# Fitting a nanobody to an AraC-type transcription regulator

How does a protein grip a surface where negative charges lie beside greasy side chains? Carboxylates are costly to take out of water unless they find polar partners, while methionine and leucine are readily buried. Our target, an AraC-type helix-turn-helix transcription regulator from Trichococcus, presented both kinds of chemistry at one site. Every complex here was modeled, and every binding outcome was predicted from those models rather than measured.

The target sequence: MVYEYCAAVRDFSTRHYSLLVKKAVNYIHMHLEEDLSLSIIADELYVNASHLSRKFKAETSKSIVDYINQKRIEEAKRYLERGNVSITEVALMVGFNDLNYFSRVFKKTTSLSPSQYSKHCFTET

The starting nanobody: QLQLVESGGGLVQAGGSMRLSCAASRNIDDFFFGWHRQAPGKQRELVAKISRRRTYYADSVKGRFTISRDNTKNTVYLQMNSLKVEDTAVYYCAAFERSERSLYWGQGTQVTVSS

Numbering runs sequentially along each chain, without an antibody scheme. Each mutant was built on the best design so far, which we will call the template.

## F32I and R101K

We begin with edits in two binder loops. Phe32 in CDR1 lay against the target's Glu33 and Glu34, while Arg101 in CDR3 formed a salt bridge with target Glu75 and rested on Tyr79.

Predicted affinity was higher, and this mutant became the template. Ile32 kept the same neighbors, Lys101 only grazed the target's Glu33, Tyr79 and Met93, and binder Arg98 gained a salt bridge to target Glu34. Smaller side chains may have let the loops settle differently, but neither edit could be credited alone.

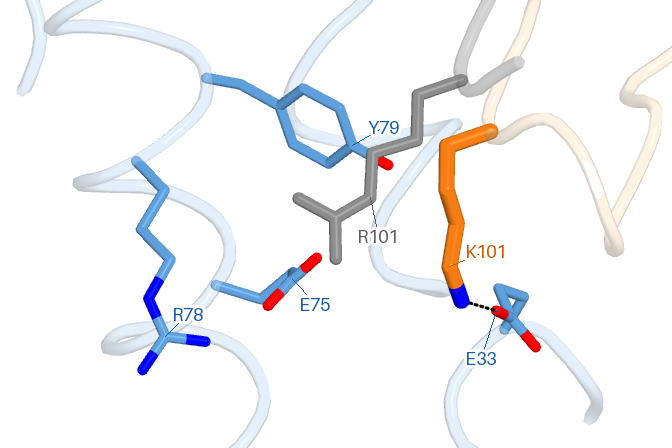
R101K beside target Glu33, Glu75, Arg78 and Tyr79, with the old side chain gray, the new one orange and target residues blue. In every panel, a dashed line is a polar contact in that particular model; a bond that most other predictions lack is treated as absent in the text.

## S51Y

In the binder's CDR2, Ser51 only brushed target Glu34. This edit put a much larger tyrosine there.

The change was predicted to be tolerated, with no clear gain, so the template stayed. The ring did lie against Glu34, but perhaps the cost of partly burying its hydroxyl offset the added contact.

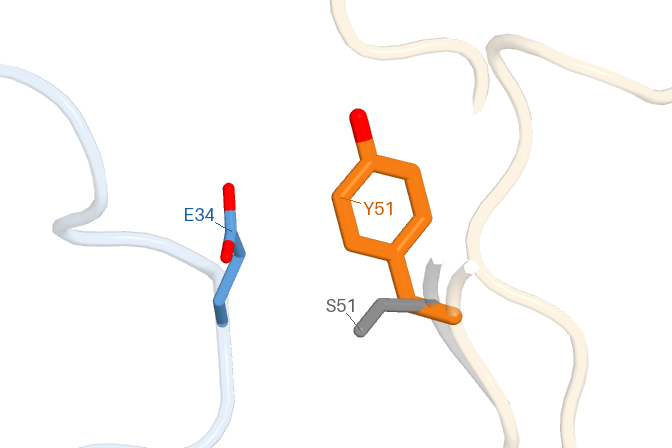
S51Y beside target Glu34.

## R98K

Binder Arg98, in CDR3, paired with the target's Glu33 and Glu34 and hydrogen-bonded to the backbone of Met30. What would lysine do in its place?

Predicted affinity hardly moved, and the template kept arginine. Lys98 retained only the salt bridge to Glu34, which suggested that arginine's wider network was dispensable while a positive charge remained.

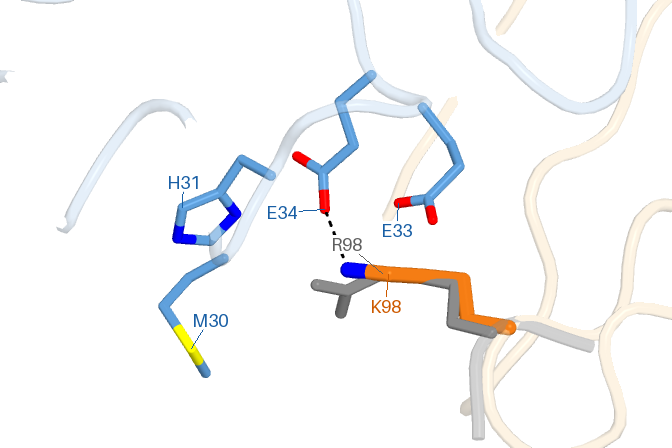
R98K with target Met30, His31, Glu33 and Glu34.

## T55V and R98G

Here binder Arg98 gave up the whole side chain that had reached those glutamates. Meanwhile Thr55 in CDR2, in marginal contact with target Asp35, became valine.

This mutant was expected to be a weaker binder and was set aside. Val55 remained peripheral, and Gly98 scarcely reached target Glu33. Lost charge pairing seemed the likeliest cause, although a floppier loop or the valine could have contributed.

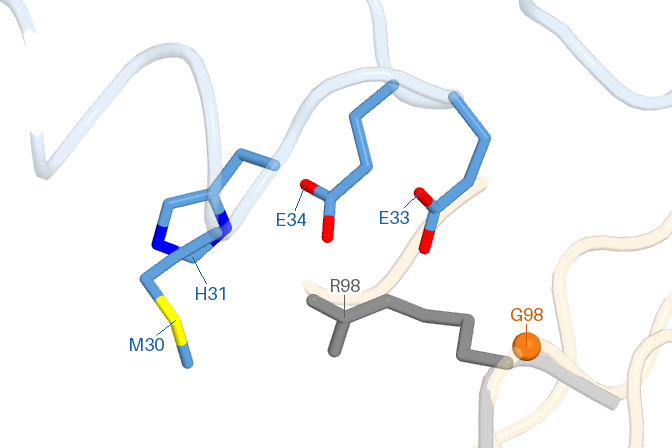
R98G with target Met30, His31, Glu33 and Glu34.

## I32R

Binder Ile32 rested against the target's Glu33 and Glu34. This edit replaced its hydrocarbon side chain with a positively charged one.

Predicted affinity was lower, so isoleucine stayed. Yet Arg32 formed salt bridges with both glutamates and still leaned on Glu34. An ion pair must repay the cost of shedding water, and these may not have, especially with binder Arg98 already engaging the same partners.

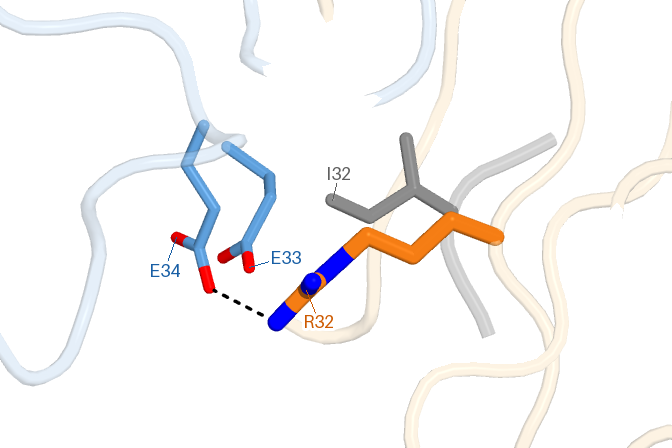
I32R beside target Glu33 and Glu34.

## T55Y and F96L

Binder Thr55, at the fringe of target Asp35, became tyrosine. Phe96 in CDR3, which sat against the target's Glu33 and Met93, became leucine.

The mutant was expected to bind about as well as the template, which was retained. Tyr55 still only skimmed Asp35, and Leu96 kept the phenylalanine's partners. A sizable nonpolar side chain apparently sufficed at position 96, at least in this pairing.

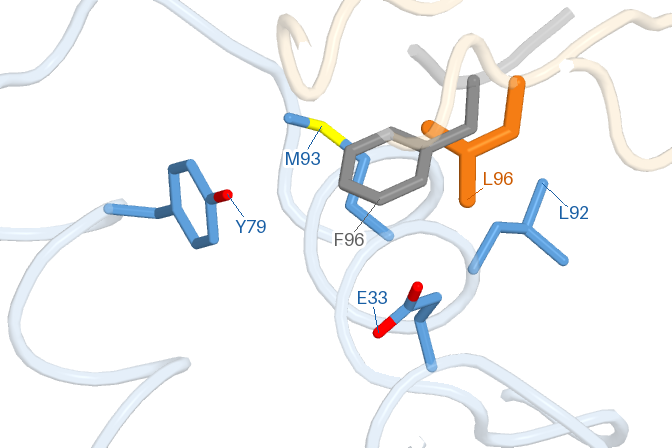
F96L among target Glu33, Tyr79, Leu92 and Met93.

## S51F and R98K

Next, binder Ser51, just within reach of target Glu34, became phenylalanine. Lysine again replaced binder Arg98, the partner of target Met30, Glu33 and Glu34.

Together the edits were predicted to be advantageous, and both entered the template. Phe51 and Lys98 each pressed against Glu34, with the lysine also forming a salt bridge to it. Since R98K alone had made little difference, the gain probably came from the phenylalanine or from the combination. Glutamate has a nonpolar stem, which this ring could cover without having to accommodate tyrosine's hydroxyl.

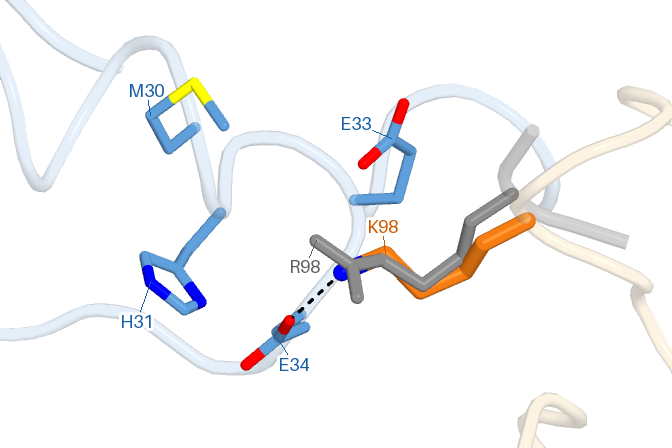
R98K in this mutant, with target Met30, His31, Glu33 and Glu34.

## K49N and Y56Q

Both of these edits fell in CDR2. Binder Lys49 had a salt bridge to target Asp35 and a hydrogen bond to target Asn97, against which binder Tyr56 also lay.

Predicted affinity was far lower, and the template was unchanged. The mutant could not be placed reliably on the target, so its contacts were unknown. Losing a charge and a ring together may have undone the hold around Asn97, but their shares could not be separated.

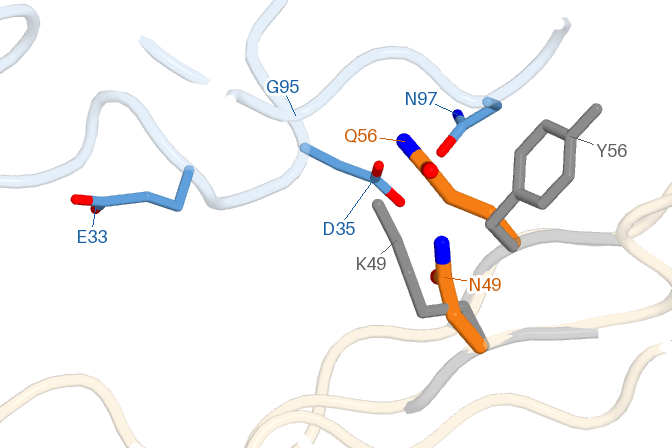
K49N and Y56Q laid onto the template's pose, with target Glu33, Asp35, Gly95 and Asn97.

## F33V

Now consider binder Phe33, a CDR1 residue with no lasting contact with the target. It was trimmed to valine.

The result was expected to be a stronger binder and became the template. Val33 made no steady contact either, but over in CDR3, Lys101 now rested on target Tyr79. An indirect shift in the loops was plausible, though the contacts did not reveal a mechanism.

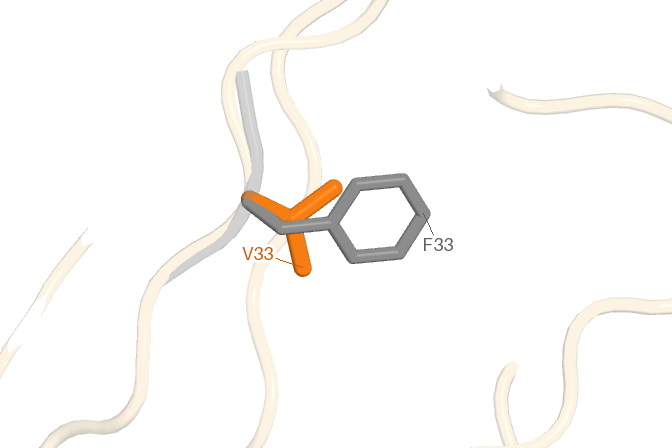
F33V, with no target residue near enough to be drawn.

## I32R and F96V

Arginine again replaced binder Ile32, the neighbor of target Glu33 and Glu34. This time binder Phe96, lying on target Glu33 and Met93, also shrank to valine.

The pair was predicted to be severely damaging and was dropped. Arg32 lay against both glutamates and hydrogen-bonded to the target backbone at Glu33, Leu92 and Met93, while Val96 touched Leu92 and Met93. Binder Lys98 gained a salt bridge to Glu33 but no longer nestled against Glu34. Added polar bonds again seemed a poor substitute for isoleucine's fit, and the short valine may have deepened the loss.

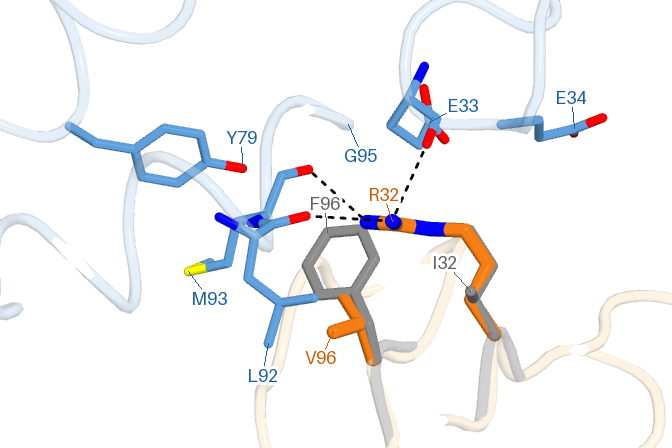
I32R and F96V with target Glu33, Glu34, Tyr79, Leu92 and Met93.

## F51K and R54V

Binder Phe51, which covered target Glu34, became lysine. Valine replaced nearby Arg54, which lay along target Ile40 and paired with Glu44.

This mutant was expected to be a much weaker binder, and neither edit was kept. Lys51 lay against Glu34 and formed a salt bridge with it, but Val54 had no stable contact. Binder Lys98 switched from target Glu34 to Glu33, and binder Lys101 lost a bridge to Glu33. The loss could have reflected the missing Arg54 anchor, competition among lysines, or both.

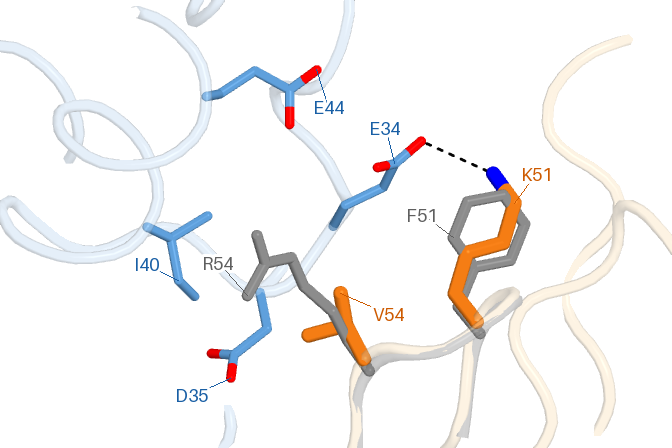
F51K and R54V with target Glu34, Asp35, Ile40 and Glu44.

## F51S

This edit returned binder position 51 to serine, removing the ring from target Glu34 while leaving Lys98 in the binder.

Predicted affinity fell, so the template kept phenylalanine. Ser51 hardly reached Glu34, and Lys98 also lost its close fit against that residue. Here the ring's contribution was isolated, and it probably included both direct contact and support for the lysine.

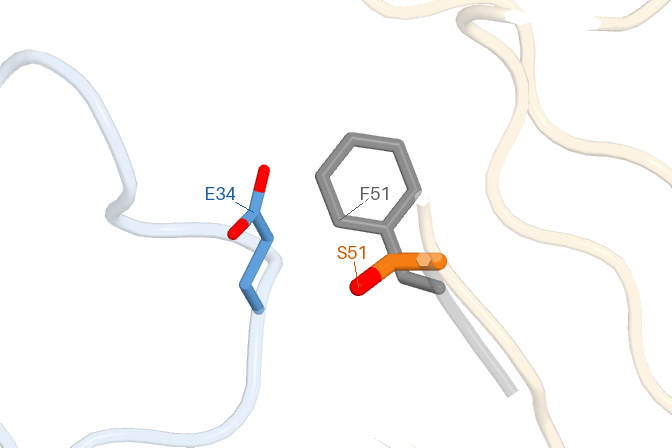
F51S beside target Glu34.

## K101V and L103V

Two CDR3 residues became valine. In the current template, Lys101 bridged to the target's Glu33 and Glu75 and rested on Tyr79, while Leu103 sat against target Glu89 and Met93.

The edits were predicted to be highly damaging and were not carried forward. Val101 touched Tyr79 and Met93 but could form no salt bridges, and Val103 kept leucine's partners. Binder Ile32 and Lys98 both lost hold of target Glu34, the lysine turning to Glu33. Lost charge was a likely cause, though shorter reach at either position may also have mattered.

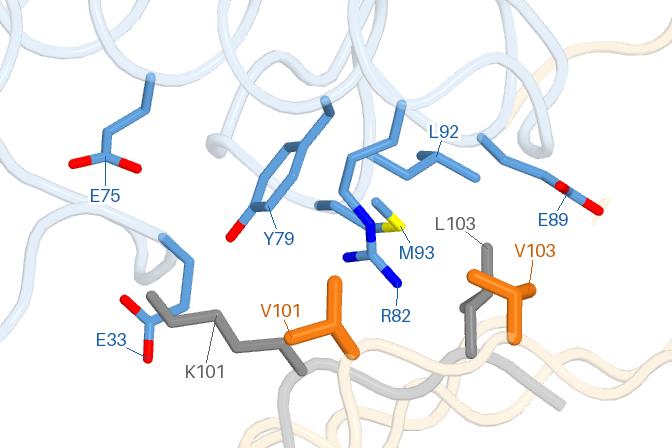
K101V and L103V with target residues including Glu33, Glu75, Tyr79, Glu89 and Met93.

## F31D

Binder Phe31, in CDR1, had no persistent partner on the target. It became a negatively charged aspartate.

Predicted affinity was essentially unchanged, and the template stood. Asp31 found no steady partner either, so it presumably sat too far from the target's acidic residues for repulsion to matter.

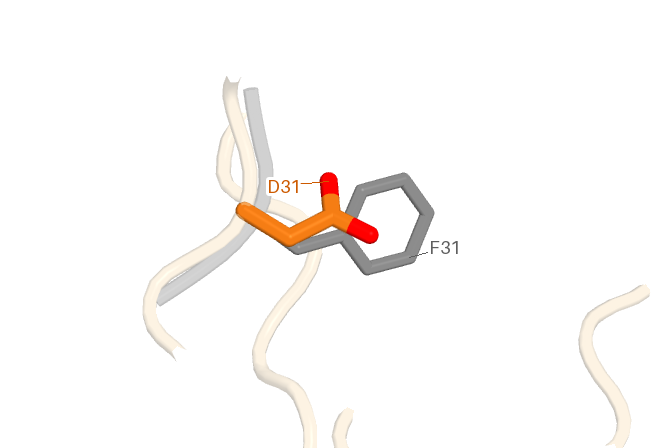
F31D, with no target residue within drawing range.

## I32N

We return to binder Ile32 and its seat on target Glu33 and Glu34. Asparagine offered a similar size with a neutral, polar amide.

A far weaker binder was predicted, and isoleucine remained. Asn32 merely grazed Glu33. Binder Lys98 shifted toward Glu33, while binder Lys101 lost its bridge to that residue and its contact with target Tyr79. Taken with the arginine mutants, this suggested that nonpolar bulk at position 32 helped organize the neighboring CDR3 contacts.

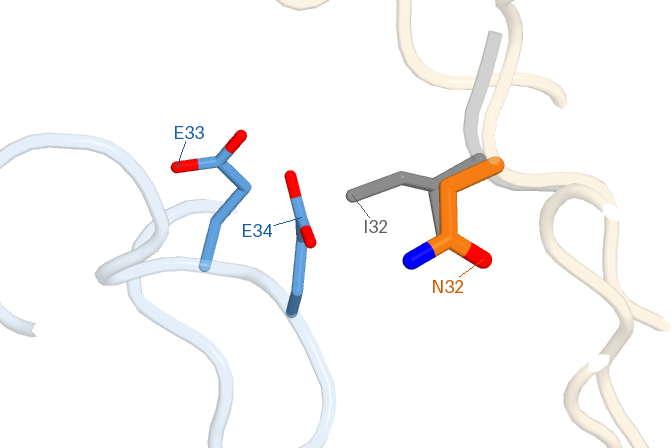
I32N beside target Glu33 and Glu34.

## K49R

Binder Lys49 donated a hydrogen bond to target Asn97. Arginine preserved the charge but carried it on a broader group.

The edit was predicted to be damaging, and the template kept lysine. Arg49 still hydrogen-bonded to Asn97, so the contacts did not explain the loss.

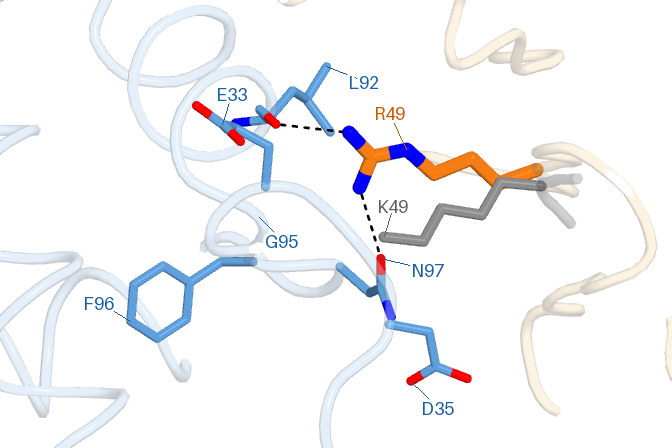
K49R with target Glu33, Asp35, Leu92, Gly95, Phe96 and Asn97.

## F32I, F33V, S51F, R98K and R101K together

The best design overall carried these five edits. Its predicted affinity was far higher than the starting nanobody's, and its interface was modeled with confidence.

The final sequence: QLQLVESGGGLVQAGGSMRLSCAASRNIDDFIVGWHRQAPGKQRELVAKIFRRRTYYADSVKGRFTISRDNTKNTVYLQMNSLKVEDTAVYYCAAFEKSEKSLYWGQGTQVTVSS

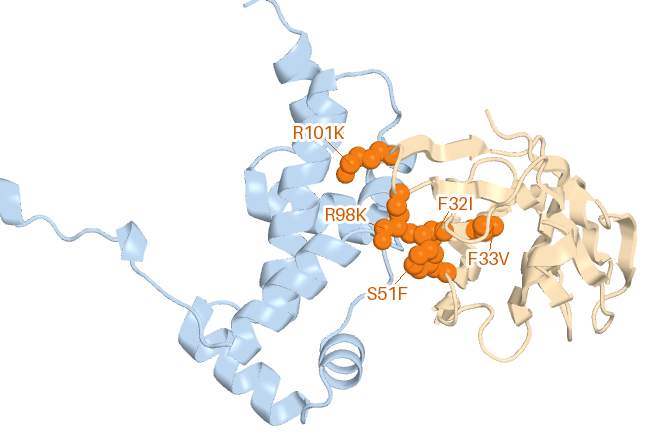
The whole final complex, with the target pale blue, the binder pale orange and side chains that differ from the start as orange spheres.

So what did this target want? Around its Glu33 and Glu34, the predictions favored nonpolar cover from binder Ile32 and Phe51, with positive charge supplied by Lys98 and Lys101, the latter also reaching target Glu75 and Tyr79. Off the contact surface, they preferred valine to phenylalanine at binder position 33.

In CDR2, they favored keeping Arg54 against target Ile40 and Glu44, and Lys49 and Tyr56 at target Asn97, although Arg54 and Tyr56 were changed only in double mutants. Binder Phe96 and Leu103 gave target Met93 large nonpolar partners. Framework residues completed the interface but were never varied: His36 and Trp105 met target Leu92, Trp105 also hydrogen-bonded to target Glu89, and Leu46 met target Asn97.

The predictions argued against arginine or asparagine at binder position 32, serine at 51, arginine at 49, and combinations that stripped the charge from 49, 54, 98 or 101. Even on this acidic surface, they favored a few well-placed charges supported by close nonpolar contact over a positive charge beside every carboxylate.